# Side-chain replacements in a minibinder against a nuclear transport factor 2 family protein

The target was a nuclear transport factor 2 family protein from Pseudomonas.

Target sequence: MITKRALSLCALMLVSTTFTAHAENIDNKQLVLDFTHLAFEKKHLREAFDRYIAPDYIQHNPQAPDGAEAALQFLEGFQRQFPQASYDIQRIASDGNLVFLHVHARTTPDDRGMAVVDIFRLDNGRIVEHWDVIQPVPEQSVSKHPMF

Starting binder sequence: MKKTEADKHRDHKEAAAAALEEFQAAVAGSEEKMAMYRKFKAFFEKVKDDPSALKLFVFQLML

Predicted complex (target, then binder):
């Protein structure tokens, strides 16, 4: 479904053209950091998705369909239920158009949470594809080092 | 006074159920989106009483 996102894509292309005219590349890591800050720290999910996510982005998580709107509606409900949820970025890396985030995600400050790797593919300044890997943070650990 | 593991499980279950009710209401009248709701609901019903699986369900929709 191609809808009002076409206008947002044109705006992103104009920004990219301006940087290209000055011989600068788009910093995909910074774009993803800006997305996650807006989505998960400021908790402005709809704005974040409107600005940074392709409406028909490709989803590889086995529990989620492609496309932004259904997931966004569900996630907005979860953020209302967990207003103190956190997305604590431990490490970030990029490889071409892929950005990898190593994250400690929690629903509340006293939740042990999950270790998450989020993987995003960027195309012309928008997130167009997503994978993730999720591992519970256990109560007890053989390792004497923290998971993060 | 920290929440117990049982308290956290109940909170996650209630949150997921509430979000599913909101999603159902938002997608009413769209056959395609109602099909998505039915898949989300079925998976929730399968996992809701397993604390680890429910928590994984909650986090998988963060992105």
């Amino acid at each position: 479904m191609i809808t009002k996102r076409a206008l947002s894509l044109c705006a992103l292309m104009l920004v990219s053209t301006t940087f290209t005219a000055h011989a600068e590349n788009i910093d995909n890591k910074q774009l993803v950091l800006d997305f996650t800050h807006l989505a998960f720290e400021k908790k402005h999910l709809r704005e974040a998705f409107d600005r940074y996510i392709a409406p028909d982005y490709i989803q590889h998580n086995p529990q989620a369909p492609d496309g932004a709107e259904a997931a966004l509606q569900f996630l907005e409900g979860f953020q209302r239920q967990f207003p103190q949820a956190s997305y604590d970025i431990q490490r970030i890396a990029s490889d071409g158009n892929l950005v990898f985030l190593h994250v400690h995600a929690r629903t509340t400050p006293d939740d042990r949470g999950m270790a998450v790797v989020d993987i995003f593919r960027l195309d012309n300044g928008r997130i167009v594809e997503h994978w993730d890997v999720i591992q519970p943070v256990p109560e007890q650990s053989v390792s004497k080092h923290p998971m993060f | 006074m920290k929440k117990t593991e049982a308290d956290k499980h109940r909170d996650h279950k209630e949150a997921a159920a509430a979000a599913l009710e909101e999603f159902q209401a938002a997608v009413a009248g769209s056959e395609e989106k109602m099909a998505m709701y039915r898949k989300f609901k079925a998976f929730f019903e399968k996992v809701k009483d397993d604390p680890s699986a429910l928590k994984l369900f909650v986090f998988q929709l963060m992105l």

All structures and effects on binding described here were predicted by computation, and none was measured in a laboratory.

1. K8R, in the binder's first helix, was expected to leave binding about the same, so the starting design remained the running best. The lysine had rested against target D110 and hydrogen-bonded to its backbone, whereas the arginine formed a salt bridge with that residue. One polar interaction had apparently been traded for another of similar worth.

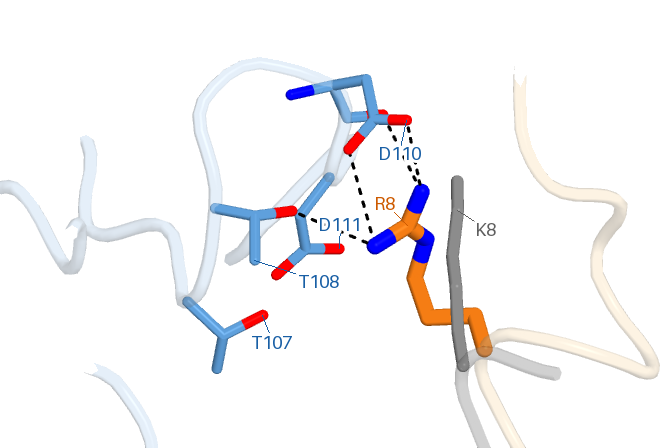
K8R beside target D110 and D111, with the old side chain in gray, the new one in orange and target residues in blue. Each close-up shows one of several predicted models, with close polar atoms joined by dashes; only those that persist from model to model count as bonds in the text.

2. With K2R, in the loop at the binder's N-terminus, predicted binding was essentially unchanged, and the replacement was not kept. The lysine had only grazed target D110, and the arginine found no lasting partner. Binder A19 lost its contact with target G77, but exchanging positive side chains at the fringe of the interface seemed to matter little.

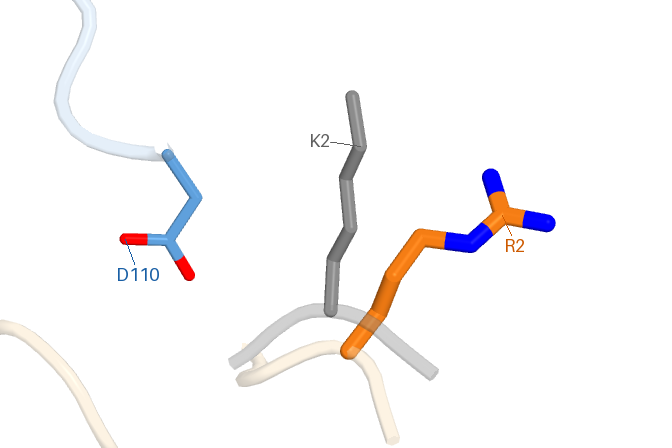
K2R, shown with target D110.

3. The K8L variant was expected to be a much stronger binder and became the running best. Leucine gave up the lysine's contacts with target D110, including the hydrogen bond, and lay against target D111 instead. Binder K3 now met target D110, while binder A16 and A19 lost contact with target F78, and A19 with target G77. Since arginine had brought no benefit despite its salt bridge, a shorter, nonpolar side chain probably fitted this spot better than a long, charged one, even beside an acidic loop.

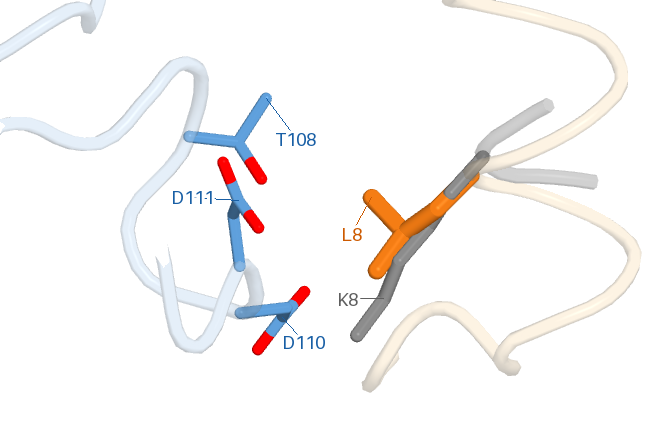
K8L, shown with target T108, D110 and D111.

4. F59L, in the third helix, gave what was expected to be a weaker binder, and phenylalanine was retained. Both side chains touched target A105, R106, T107 and M114. Elsewhere, the first helix gained contacts with target F74 and F78, but the losses included the backbone hydrogen bond from binder Q60 to target N61 and the contact of binder L8 with target D111. The broad aromatic ring may have filled this site more fully and helped hold the neighboring backbone in place.

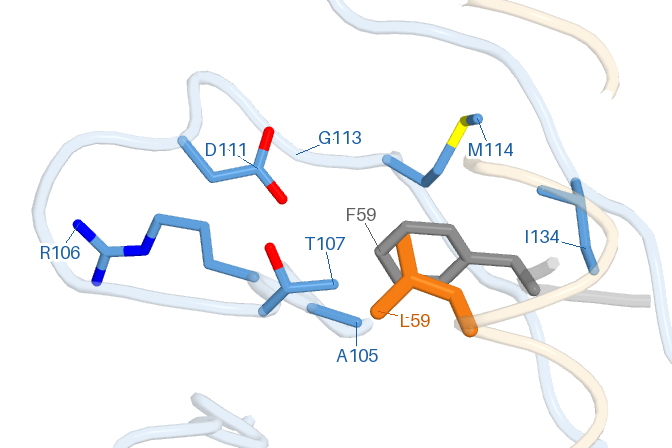
F59L among target A105, R106, T107 and M114.

5. A weaker binder was also expected from K55A, in the third helix, so the running best stood. The lysine had formed a salt bridge with target D111 and leaned on target M114. Alanine had no charge to offer and scarcely reached the methionine. A new contact between binder L63 and target V116 evidently did not compensate, suggesting that the lysine's charge, its length or both were useful.

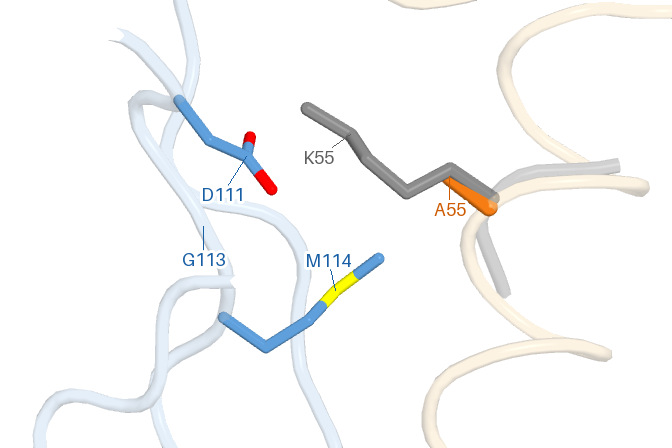
K55A near target D111, G113 and M114.

6. The variant carrying E22Y, in the first helix, was expected to be a much weaker binder and was set aside. Glutamate had made a salt bridge with target R80. Tyrosine spread across target Q73, G77 and R80, and binder Q60 and L63 gained contacts elsewhere. The neutral ring could not reproduce the charge pairing, however, which appeared to be worth more than the added packing.

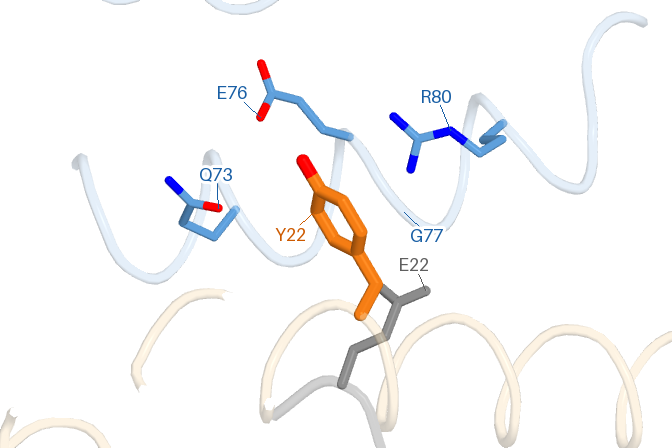
E22Y with target Q73, G77 and R80.

7. E22L was likewise expected to make a far weaker binder, and glutamate stayed. Leucine lost the salt bridge and only brushed target Q73, G77 and R80. An aromatic and an aliphatic side chain had now both fared poorly here, which pointed to the negative charge facing target R80 as the important feature.

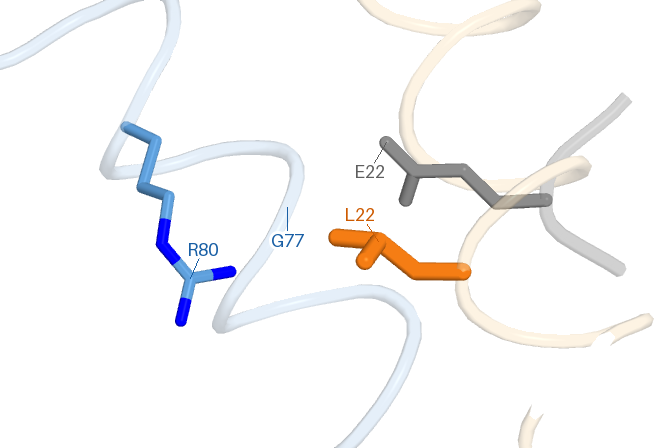
E22L with target G77 and R80.

8. With A16L, in the first helix, the design was expected to be a much stronger binder, and the replacement was carried forward. In the running best, alanine had made no consistent contact with the target, whereas leucine reached the ring of target F78. Binder A19 also regained that ring, binder K33 hydrogen-bonded to target Q73, and binder M36 met target A70. The larger hydrophobic side chain plausibly filled a gap and helped seat the binder along the target's helix.

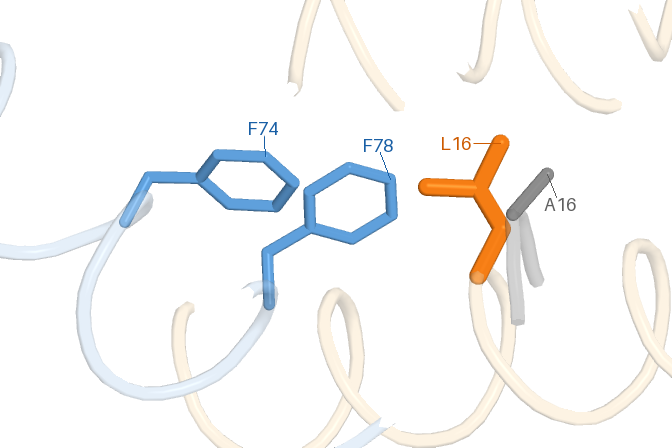
A16L beside target F74 and F78.

9. L61F, in the third helix, was expected to yield a weaker binder and was not adopted. Leucine had touched both target F74 and F78, but phenylalanine kept only F74. Binder L16 and A19 also lost their contacts with this aromatic patch, although binder L63 reached it, and binder K55 came close to the like-charged target R112. The bulkier, more rigid ring may have disturbed the packing of its neighbors.

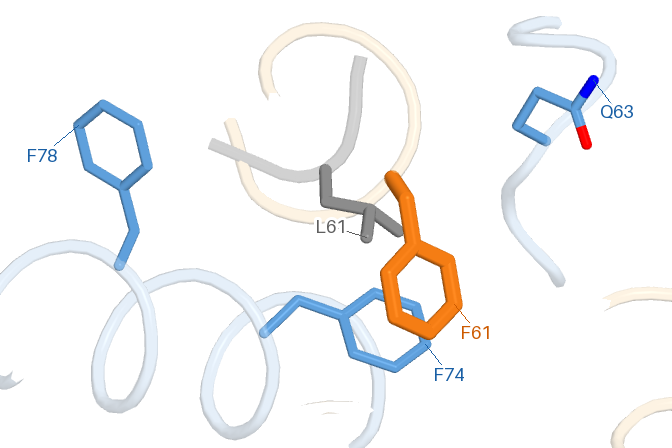
L61F among target Q63, F74 and F78.

10. For F57N, also in the third helix, the expectation was a much weaker binder, and the running best was unchanged. Phenylalanine had lain against target Q63, while asparagine made no stable contact. Binder L16 and A19 came away from target F78, and binder K33 lost its hydrogen bond to target Q73. Effects on both of the other helices suggested that the ring supported the binder's own helical packing as well as the interface, a role poorly suited to a small polar group.

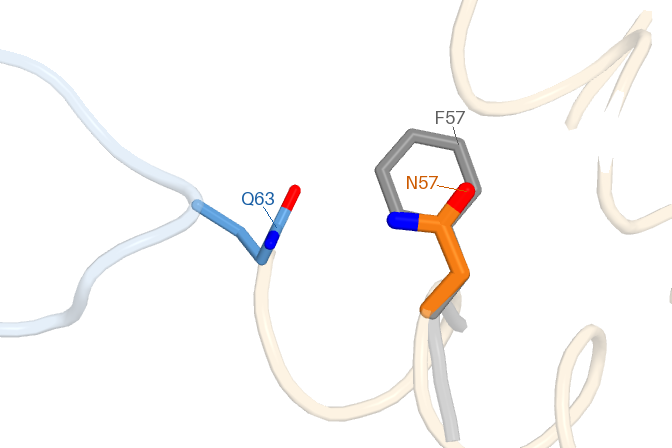
F57N, shown with target Q63.

11. The F23L variant, altered in the first helix, was expected to be a far weaker binder and was dropped. Phenylalanine had spanned target Q73 and F74, but leucine reached only F74. The hydrogen bond from binder K33 to target Q73 disappeared too, as did the contacts of binder A19 with target F78 and binder V58 with target F82. Hydrophobic character alone seemed insufficient here without the ring's reach and flat face.

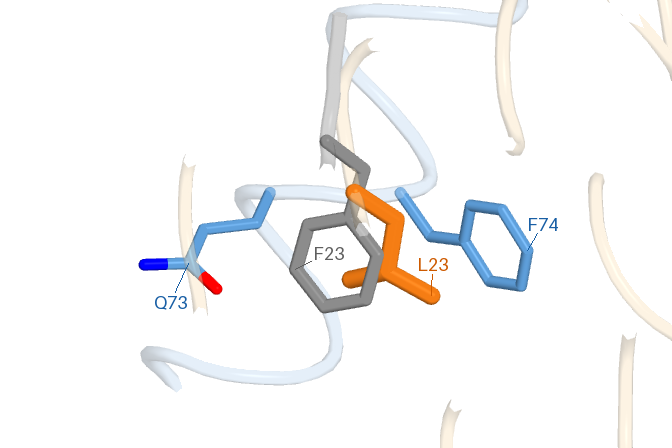
F23L beside target Q73 and F74.

12. V58W, in the third helix, was expected to make neither a stronger nor a weaker binder, so valine was kept. Valine had contacted target F78 and F82, and tryptophan contacted target F74 and F78. Gains elsewhere, including a salt bridge from binder K33 to target E69, came with losses, including the contacts of binder L16 and A19 with target F78. The large ring was accommodated, but its benefits and costs apparently canceled.

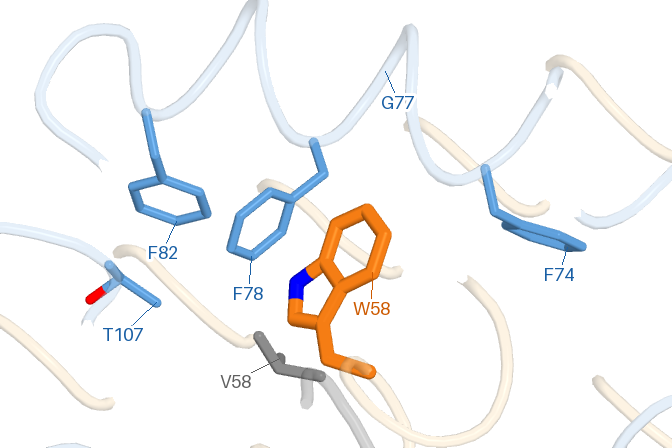
V58W among target F74, F78 and F82.

13. A15N, in the first helix, produced what was expected to be a stronger binder, which became the running best. Asparagine preserved the alanine's packing against target Q81 and F82 and added a hydrogen bond to the Q81 backbone. Binder A18, A19 and E22 also engaged target Q81, while binder H12 and A19 lost contacts with the target's aromatic rings. The amide, able to donate a hydrogen bond as a methyl group cannot, probably helped anchor the binder at the end of the target's helix.

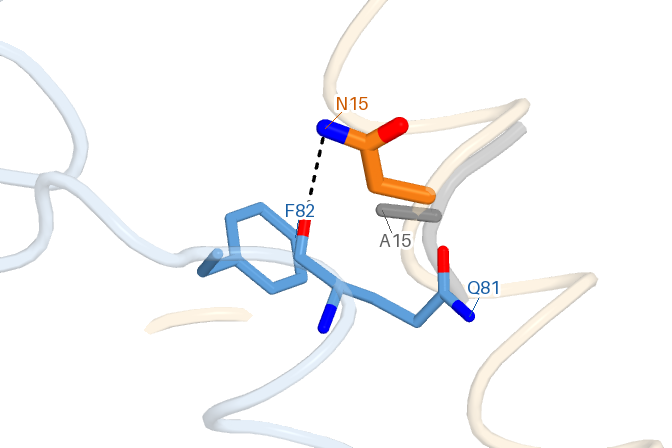
A15N beside target Q81 and F82.

14. With Q60V, in the third helix, a weaker binder was expected, and glutamine was retained. Valine kept the backbone hydrogen bond to target N61 and still touched target Q63 and I134. The only contact lost was between binder F43 and target Q63, so the contacts did little to explain the result. Valine, being branched next to the backbone, may simply have suited the helix less well.

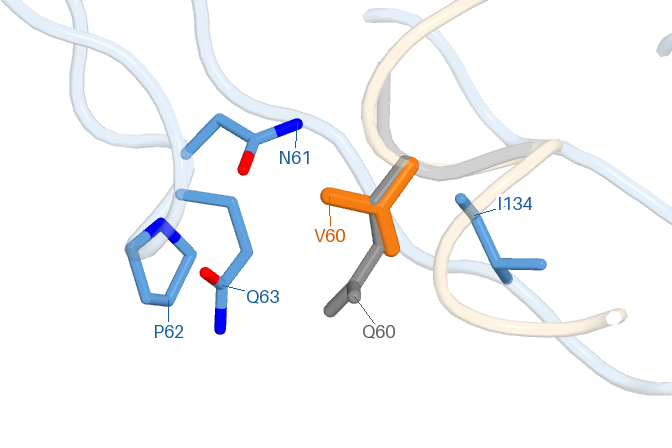
Q60V with target N61, Q63 and I134.

15. The variant with F40M, in the binder's second helix, was expected to be a stronger binder and took over as the running best. Phenylalanine had touched target F74, whereas methionine touched both target F74 and P65. Binder F23 also reached target P65, and binder A26 gained packing and a backbone hydrogen bond with target Q73. Binder L16 lost target F78 and binder M36 lost target A70, yet the flexible methionine seemed to permit a better overall fit than the rigid ring.

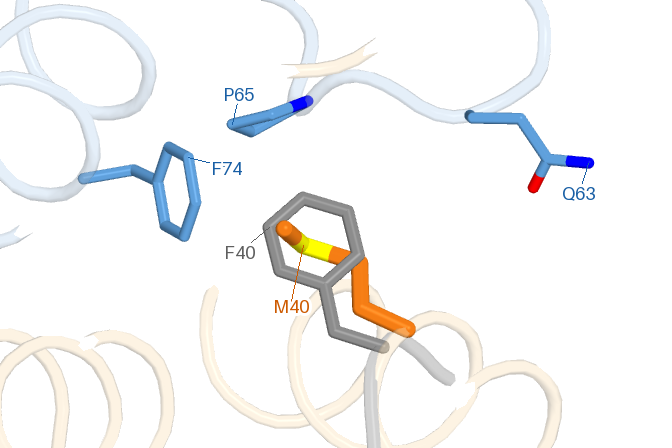
Binder replacement F40M near target Q63, P65 and F74.

16. M36L, in the second helix, made no appreciable difference to expected binding and was not carried forward. Methionine had lain against target P65 and D66, and leucine kept only the proline. Binder L16 gained target F74, while binder F23 lost target P65 and binder A26 lost its packing against target Q73. Either nonpolar side chain appeared adequate to cover the proline.

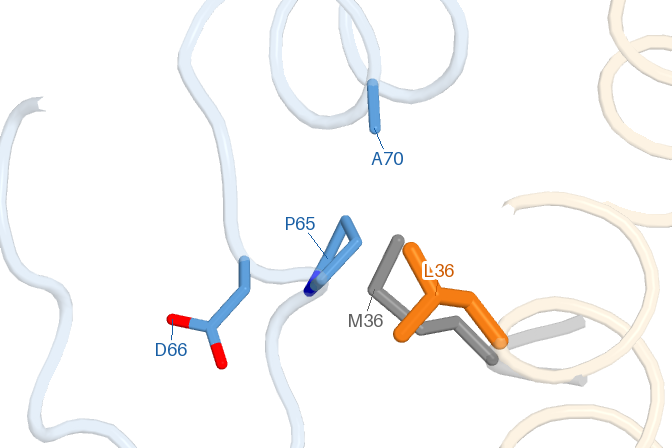
M36L near target P65, D66 and A70.

17. The L8I variant was expected to bind about as well as the running best, so leucine stayed. Isoleucine rested against target D111 just as leucine had, and a closer approach of binder K55 to the like-charged target R112 carried no evident cost. The result supported the inference that this first-helix position favored a medium-sized aliphatic side chain, with little regard to its branching.

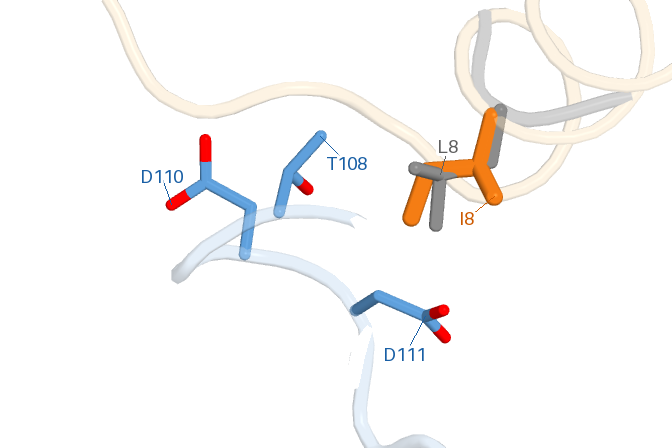
L8I with target T108, D110 and D111.

The best design overall was variant 15, which carried K8L+A15N+A16L+F40M. It was expected to be a much stronger binder than the starting design, and its interface was predicted with confidence.

Final binder sequence: MKKTEADLHRDHKENLAAALEEFQAAVAGSEEKMAMYRKMKAFFEKVKDDPSALKLFVFQLML

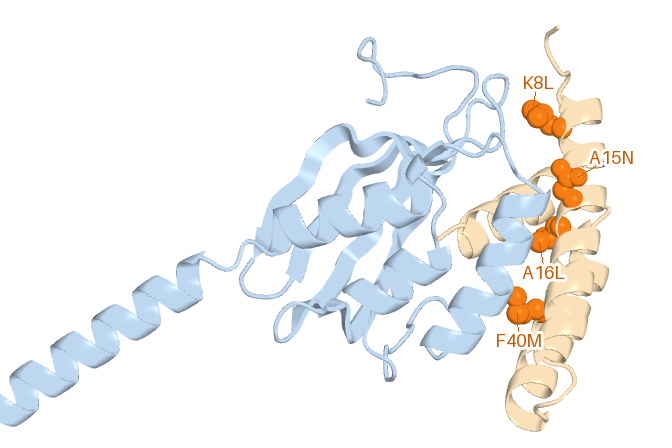
The whole final complex, with the target in pale blue, the binder in pale orange and the side chains that differ from the start as orange spheres.

Taken together, the predictions favored a binder that covered the target's aromatic patch of F74, F78 and F82 with well-fitted nonpolar groups and placed specific polar partners around it. On the binder's first helix, they favored leucine or isoleucine at position 8 against target D111, asparagine at 15 for the backbone of target Q81, glutamate at 22 opposite target R80, and phenylalanine at 23 across target Q73 and F74. Leucine was strongly preferred to alanine at 16, although its direct contact with target F78 did not persist in the final design.

On the second helix, the predictions favored methionine at 40 and accepted methionine or leucine at 36, both beside target P65. On the third, they favored lysine at 55 for target D111, phenylalanine at 57 against target Q63, phenylalanine at 59 between target A105 and M114, glutamine at 60 by target Q63 and I134, and leucine at 61 against target F74. Position 58 tolerated either valine or tryptophan.

The changes most strongly disfavored were removing the negative charge at binder position 22 and giving up the rings at 23 and 57. Smaller side chains at 55, 59 and 60, or a bulkier one at 61, were also predicted to weaken binding, and swapping lysine for arginine at 2 or 8 offered no advantage.